The target is a carboxypeptidase-like regulatory domain-containing protein from Ekhidna sp.

Target sequence: MRILTVLAVLFIGSALNQTADAQLLPTKLRVTVIDGLGNFVEGATVSIYENEADYRASENAVSTMTTDKKGRVTFKDVKPVSYYIEATFDGKNNNGEGVMTSELSEGKINKVNTVIE

Starting nanobody, numbered sequentially: QVQLVESGGGLVQAGGSLKVSCAASGRTILTYYMAWFRQAPGKEREFVSGIDIEGDTEYADSVKGRFTISRDNTKNTVSLQMDSLKPEDTAVYYCAAARFFSDGISGAEQYDYWGQGTQVTVSS

Backbone model:
Amino acid sequence: MRILTVLAVLFIGSALNQTADAQLLPTKLRVTVIDGLGNFVEGATVSIYENEADYRASENAVSTMTTDKKGRVTFKDVKPVSYYIEATFDGKNNNGEGVMTSELSEGKINKVNTVIE
Amino acid sequence: QVQLVESGGGLVQAGGSLKVSCAASGRTILTYYMAWFRQAPGKEREFVSGIDIEGDTEYADSVKGRFTISRDNTKNTVSLQMDSLKPEDTAVYYCAAARFFSDGISGAEQYDYWGQGTQVTVSS
């Protein structure tokens, strides 16, 4: 039953291929850094941490990147968990609110912004 | 922390227009995904419109073409211009803000900060 197999592949394939595609798709976290005036900040150092203790100590970052011309970094292939975000530029940092993400959605580009002041 | 206060609600005749505004304090709105939600009596809160940190907008299908979301960075406000109003637009309108989204900007559970709401009543 090739039509039924195609429909079963679409339903099973949609579940299996979408599940397999979701399992194959990396989880990403894009961080945008802006200053207190609303300008994107190029050249900011952004580090992500899996727990509060490492974040507070600025130790054992999962990854560290520098923002591009649009104030962005994308951490590729991260875990679908919550992260703490540290951003610094020119003696300023993002201490305060918006430093911890929700649990990231697996296989998606998860977007967050932070403000350095 | 950001605090949100809505204003501009009121009573309006069907086919009329009304503008609601959301004043933010404590932080610049440029650092937040901003949205309007509404809730009619006995119904669940529903997404109306949102604007992301890059200025891109989204609208619920029921309001597309009639409502326009905008932000004013100088006044630190987000506004919703509502034209061609219908009785089914009657609701309490809430301003909401969030730092993080994984998929679209329409999910109410992802918004961390909420205003107290402003009543919009559209009479037939």

All structures and binding outcomes here are computed by a prediction model, not measured.

Round 1 tries Y32W+F100Y. Binder Y32, in CDR1, hydrogen-bonds to target E97, while F100, in CDR3, lies against target T101, S102, L104, N110 and V112. The pair is predicted to impair binding. The model cannot place the variant reliably, so contacts offer no explanation, and the starting design remains the current lead.

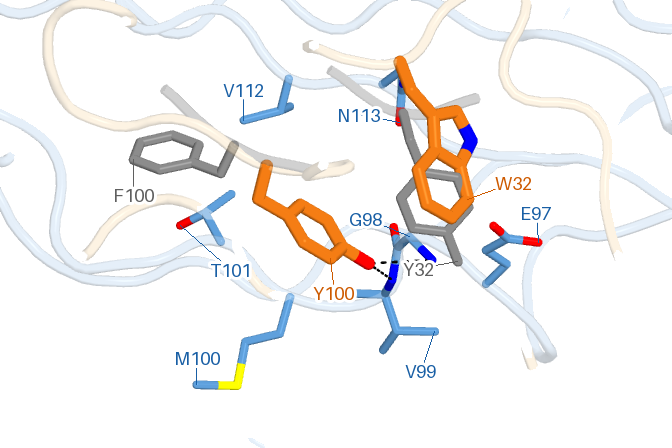
Y32W+F100Y near target E97, T101 and V112, with old side chains gray, new ones orange and target residues blue. Here and below, any dashes link polar atoms that lie close in one sampled model; the description keeps to bonds found in a majority of the models.

Round 2 makes Y32N, replacing the same tyrosine that bonds to target E97. Predicted affinity is about the same, and the substitution is not kept. N32 only grazes target N113, while CDR3 trades salt bridges to target E97 and K108 for contacts with N110 and K111. These changes may cancel out.

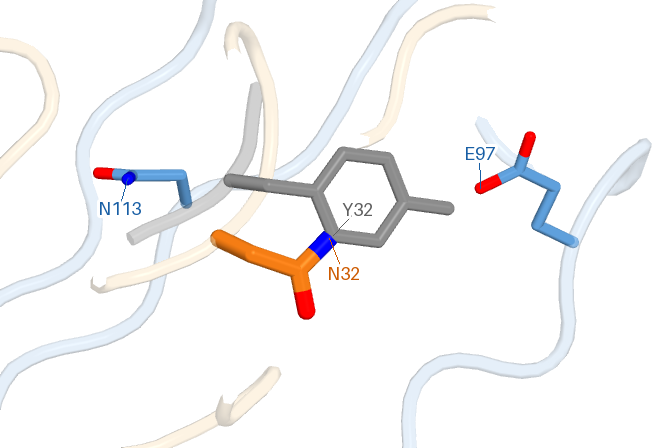
Y32N beside target E97 and N113.

Round 3 tests R99F+S102L in CDR3, where R99 forms a salt bridge with target E97 and binder S102 hydrogen-bonds to target S105. By the model, binding is about as likely as before, and the current lead stays. F99 rests on target E97 and L102 on target N110, so packing may roughly offset the lost polar bonds.

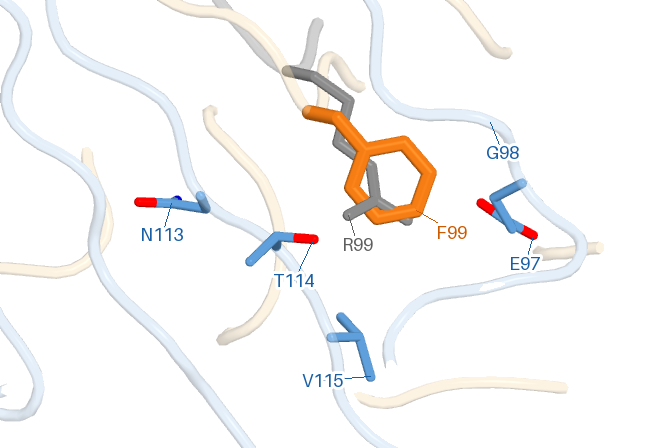
R99F near target E97, G98 and N113.

Round 4 makes F100N, replacing the ring that sits among target T101, S102, L104, N110 and V112. Predicted affinity is higher, and this becomes the current lead. N100 hydrogen-bonds to the backbone of target S102 and still touches V112. The pose shifts, bringing binder T28 onto target E97 and binder T31 onto target T114. A small amide probably suits this site because it can pair with backbone groups that a phenyl ring only covers.

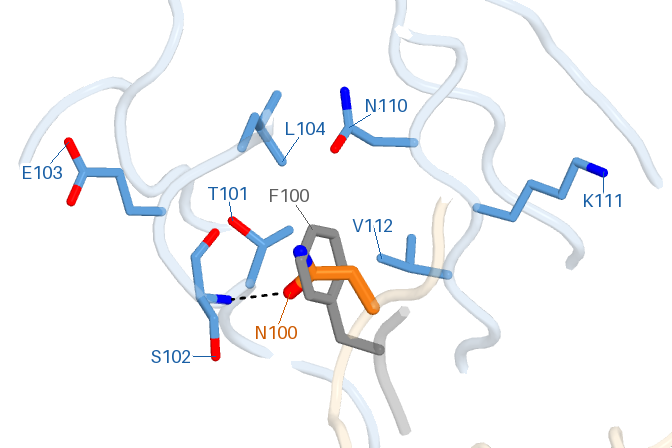
F100N among target S102, N110 and V112.

Round 5 tries D56L in CDR2, where the aspartate has no lasting target contact. The variant is less likely to bind, by the model, and is dropped. Leucine finds no steady partner either, so the contacts do not explain the loss.

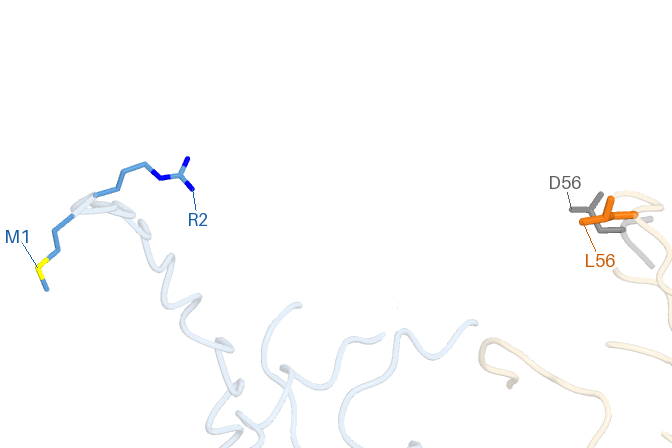
D56L, shown with target M1 and R2.

Round 6 makes T28K in CDR1, where the threonine leans on target E97. Predicted affinity is lower, and the current lead stands. K28 hardly reaches E97 despite its opposite charge, and binder D103 loses a salt bridge to target K111. Lysine may be too long and mobile to hold this contact.

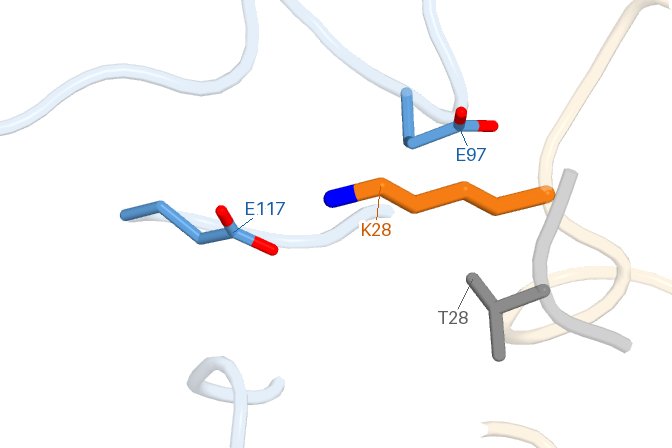
T28K near target E97 and E117.

Round 7 tests T31L in CDR1, where the threonine contacts target E97, N113, T114 and V115. The substitution is predicted to improve binding greatly and is carried forward. L31 fits against target E97, G98, T114 and V115, while binder I53 gains target I34 and binder R99 gains target G98 and T101. The longer, nonpolar leucine probably covers this meeting of loop and strand more fully.

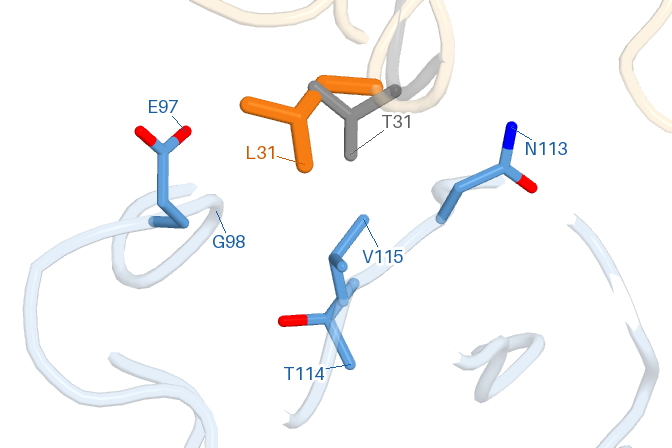
T31L among target E97, G98, T114 and V115.

Round 8 combines R99G+F101I in CDR3. R99 touches target T101 and hydrogen-bonds to the backbone of target G98, M100 and N113, while F101 makes a backbone-to-backbone hydrogen bond with target K111. The variant is more likely to bind, by the model, and becomes the current lead. G99 makes little contact, and I101 keeps the backbone bond. Binder N100 exchanges bonds to the backbone of target S102 and E103 for side-chain bonds to target S102 and N110, and binder Y33 meets target K111. Less bulk may let the loop settle, though neither substitution can be credited alone.

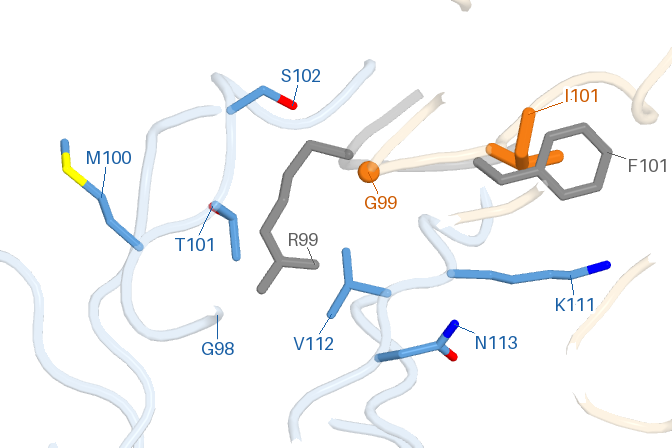
R99G+F101I near target G98, T101, K111 and N113.

Round 9 tries R27K in CDR1, where the arginine lies along target E97 and forms a salt bridge with it. Predicted affinity is essentially unchanged, and R27 stays. K27 only brushes E97, which suggests that this close pairing is not essential, at least while the positive charge remains.

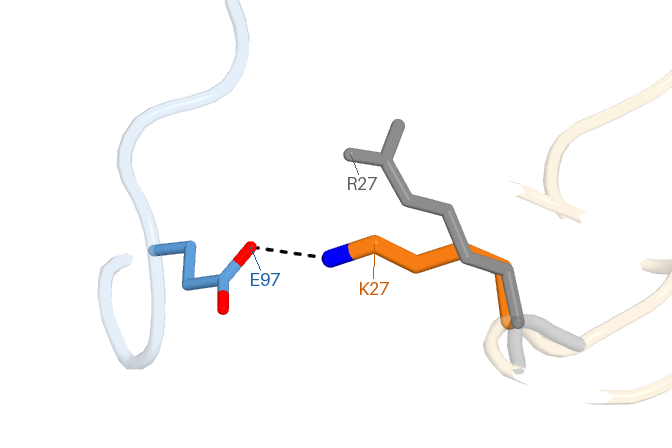
R27K beside target E97.

Round 10 makes I101F+D103G in CDR3. I101 holds the backbone bond to target K111, and D103 sits against target K108 in a salt bridge. Predicted affinity is much lower, and the pair is discarded. F101 preserves the backbone bond, but G103 has no stable contact, and binder N100 loses its bonds to target N110 and K111. The missing charge, a looser loop or the restored ring could each contribute.

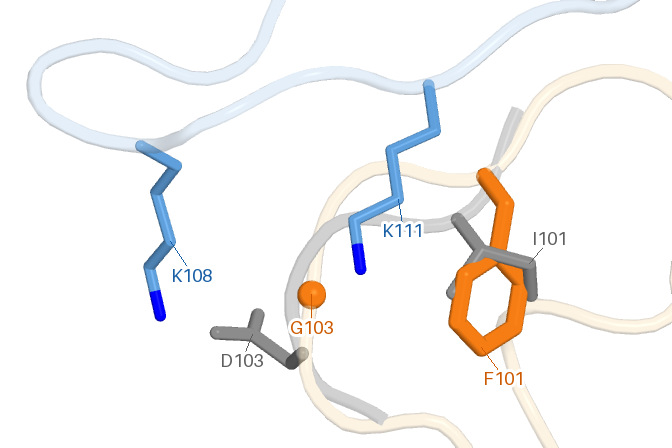
I101F+D103G near target K108 and K111.

Round 11 tests Y32H, at a tyrosine that now only skims target N113. By the model, the variant is far less likely to bind, so Y32 is retained. H32 makes the same faint contact, while binder L30 leaves target G38 and binder R27 and I53 gain partners. Direct contact does not explain so large a loss, and the tyrosine may instead support the shape of CDR1 in this lead.

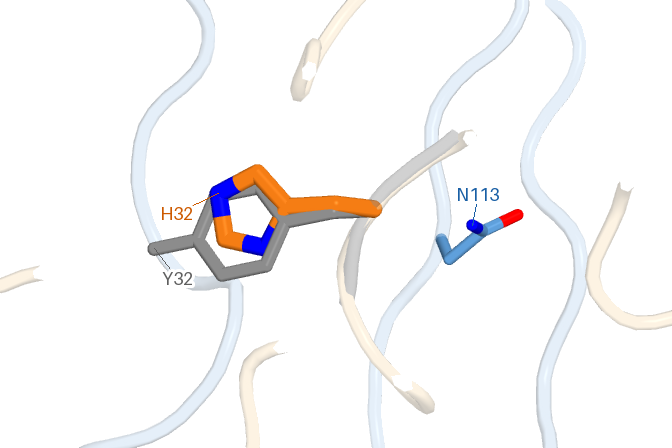
Y32H beside target N113.

Round 12 tries L31I+Y33V in CDR1, where L31 covers target E97, G98, T114 and V115, and Y33 rests on target K111. Together they are predicted to impair binding severely, and neither is kept. I31 touches target G98 and N113, V33 has no steady partner, and binder I53 moves from target I34 to N113. Lost packing at either substituted position could be responsible.

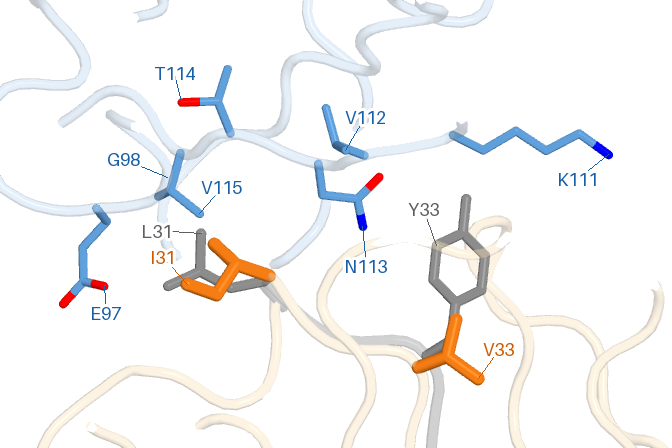
L31I+Y33V near target G98, K111 and V115.

Round 13 makes I53W+N100L. I53, in CDR2, touches target I34, and N100 hydrogen-bonds to target S102, N110 and the K111 backbone. Predicted affinity is lower, leaving the current lead in place. W53 keeps target I34 and adds a hydrogen bond to target N113, while L100 merely lies against target S102, L104, N110 and V112. Losing the amide's bonds is a plausible cause, consistent with round 4, but the tryptophan's effect is not isolated.

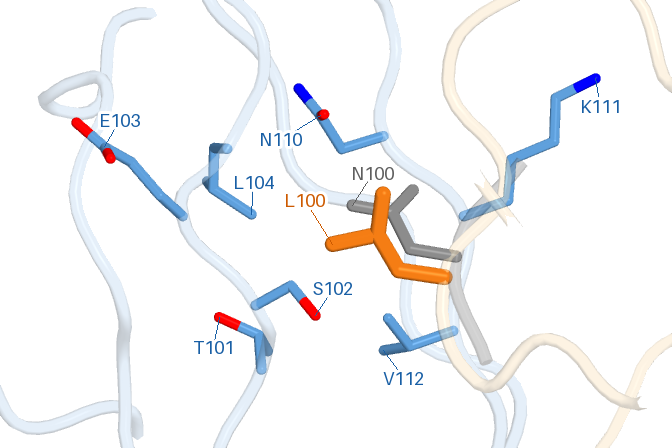
N100L among target S102, L104, N110 and V112.

Round 14 tests L31I alone, replacing the leucine on target E97, G98, T114 and V115. The model finds binding less likely, and leucine stays. I31 retains target G98 and V115 but loses E97 and T114. Isoleucine and threonine both branch next to the backbone and both trail leucine, so shape appears to matter beyond hydrophobicity.

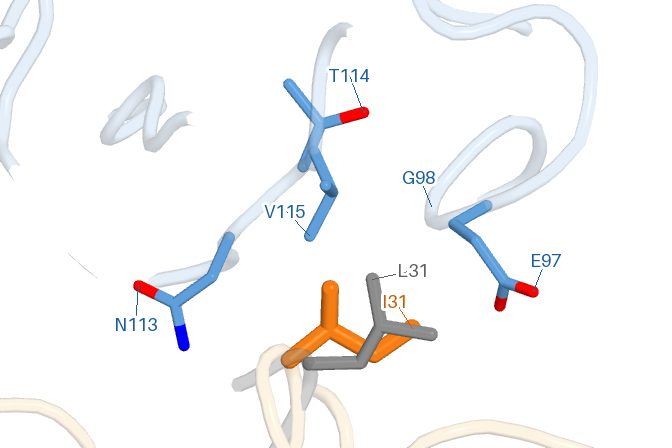
L31I among target E97, G98, T114 and V115.

Round 15 combines Y32W+Y33R, where Y32 lightly touches target N113 and Y33 lies on target K111. Predicted affinity is far lower, and the pair is rejected. No reliable pose emerges to explain why. Tryptophan might crowd the loop, or arginine might repel target K111.

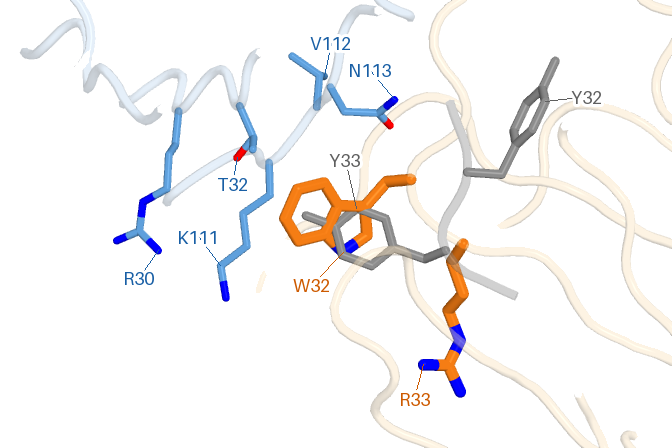
Y32W+Y33R near target R30, K111 and N113.

Round 16 tries Y32T, again replacing the tyrosine that grazes target N113. The substitution is predicted to impair binding sharply and is not adopted. The model settles on no dependable pose. A role for Y32 in shaping the loop would fit, but it would have to depend on the surrounding design, since the starting sequence tolerates asparagine here.

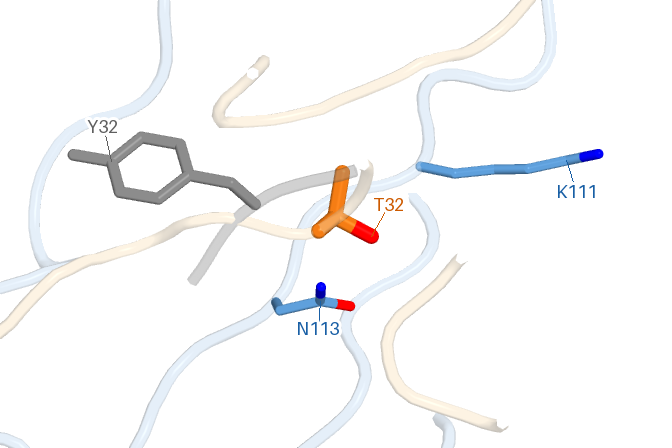
Y32T laid onto the earlier design's pose, near target K111 and N113.

The best design comes from round 8 and carries T31L+R99G+F100N+F101I: QVQLVESGGGLVQAGGSLKVSCAASGRTILLYYMAWFRQAPGKEREFVSGIDIEGDTEYADSVKGRFTISRDNTKNTVSLQMDSLKPEDTAVYYCAAAGNISDGISGAEQYDYWGQGTQVTVSS

Its predicted affinity is far higher than that of the starting design, and its interface is modelled with confidence.

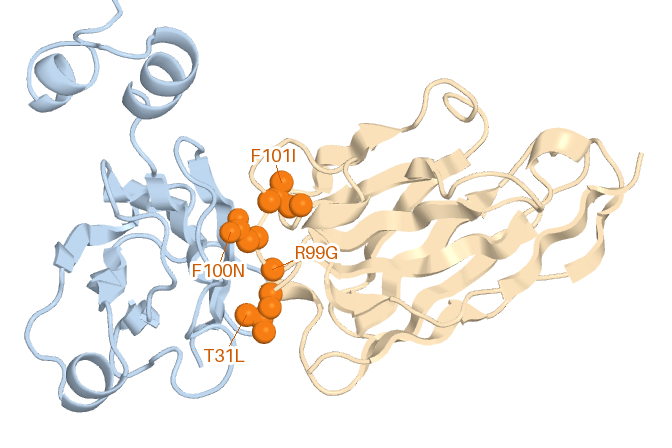
The final complex, with the target pale blue, the binder pale orange and side chains that differ from the start as orange spheres.

The predictions favor a binder that covers the target's N110 to V115 strand and the loops beside it. The clearest preferences are leucine at binder position 31, against target E97, G98, T114 and V115, and a small hydrogen-bonding asparagine at position 100, by target S102 and N110. Binder G99 and I101 are favored as a pair, with position 101 holding target K111 through its backbone.

Around this core, nonpolar binder L30 and I53 cover target I34, and binder Y33 rests on target K111. Binder R27, E54 and D103 pair with the opposite charges of target E97, R72 and K108, respectively. None of these outer contacts is shown to be essential alone, and lysine serves about as well at position 27.

The predictions also favor keeping binder Y32 and D56 despite their scant contact. They argue against isoleucine or threonine at binder position 31 and lysine at 28. Less certainly, because the evidence comes largely from paired substitutions, they discourage bulky nonpolar side chains at 100 and the removal of binder Y33 or D103.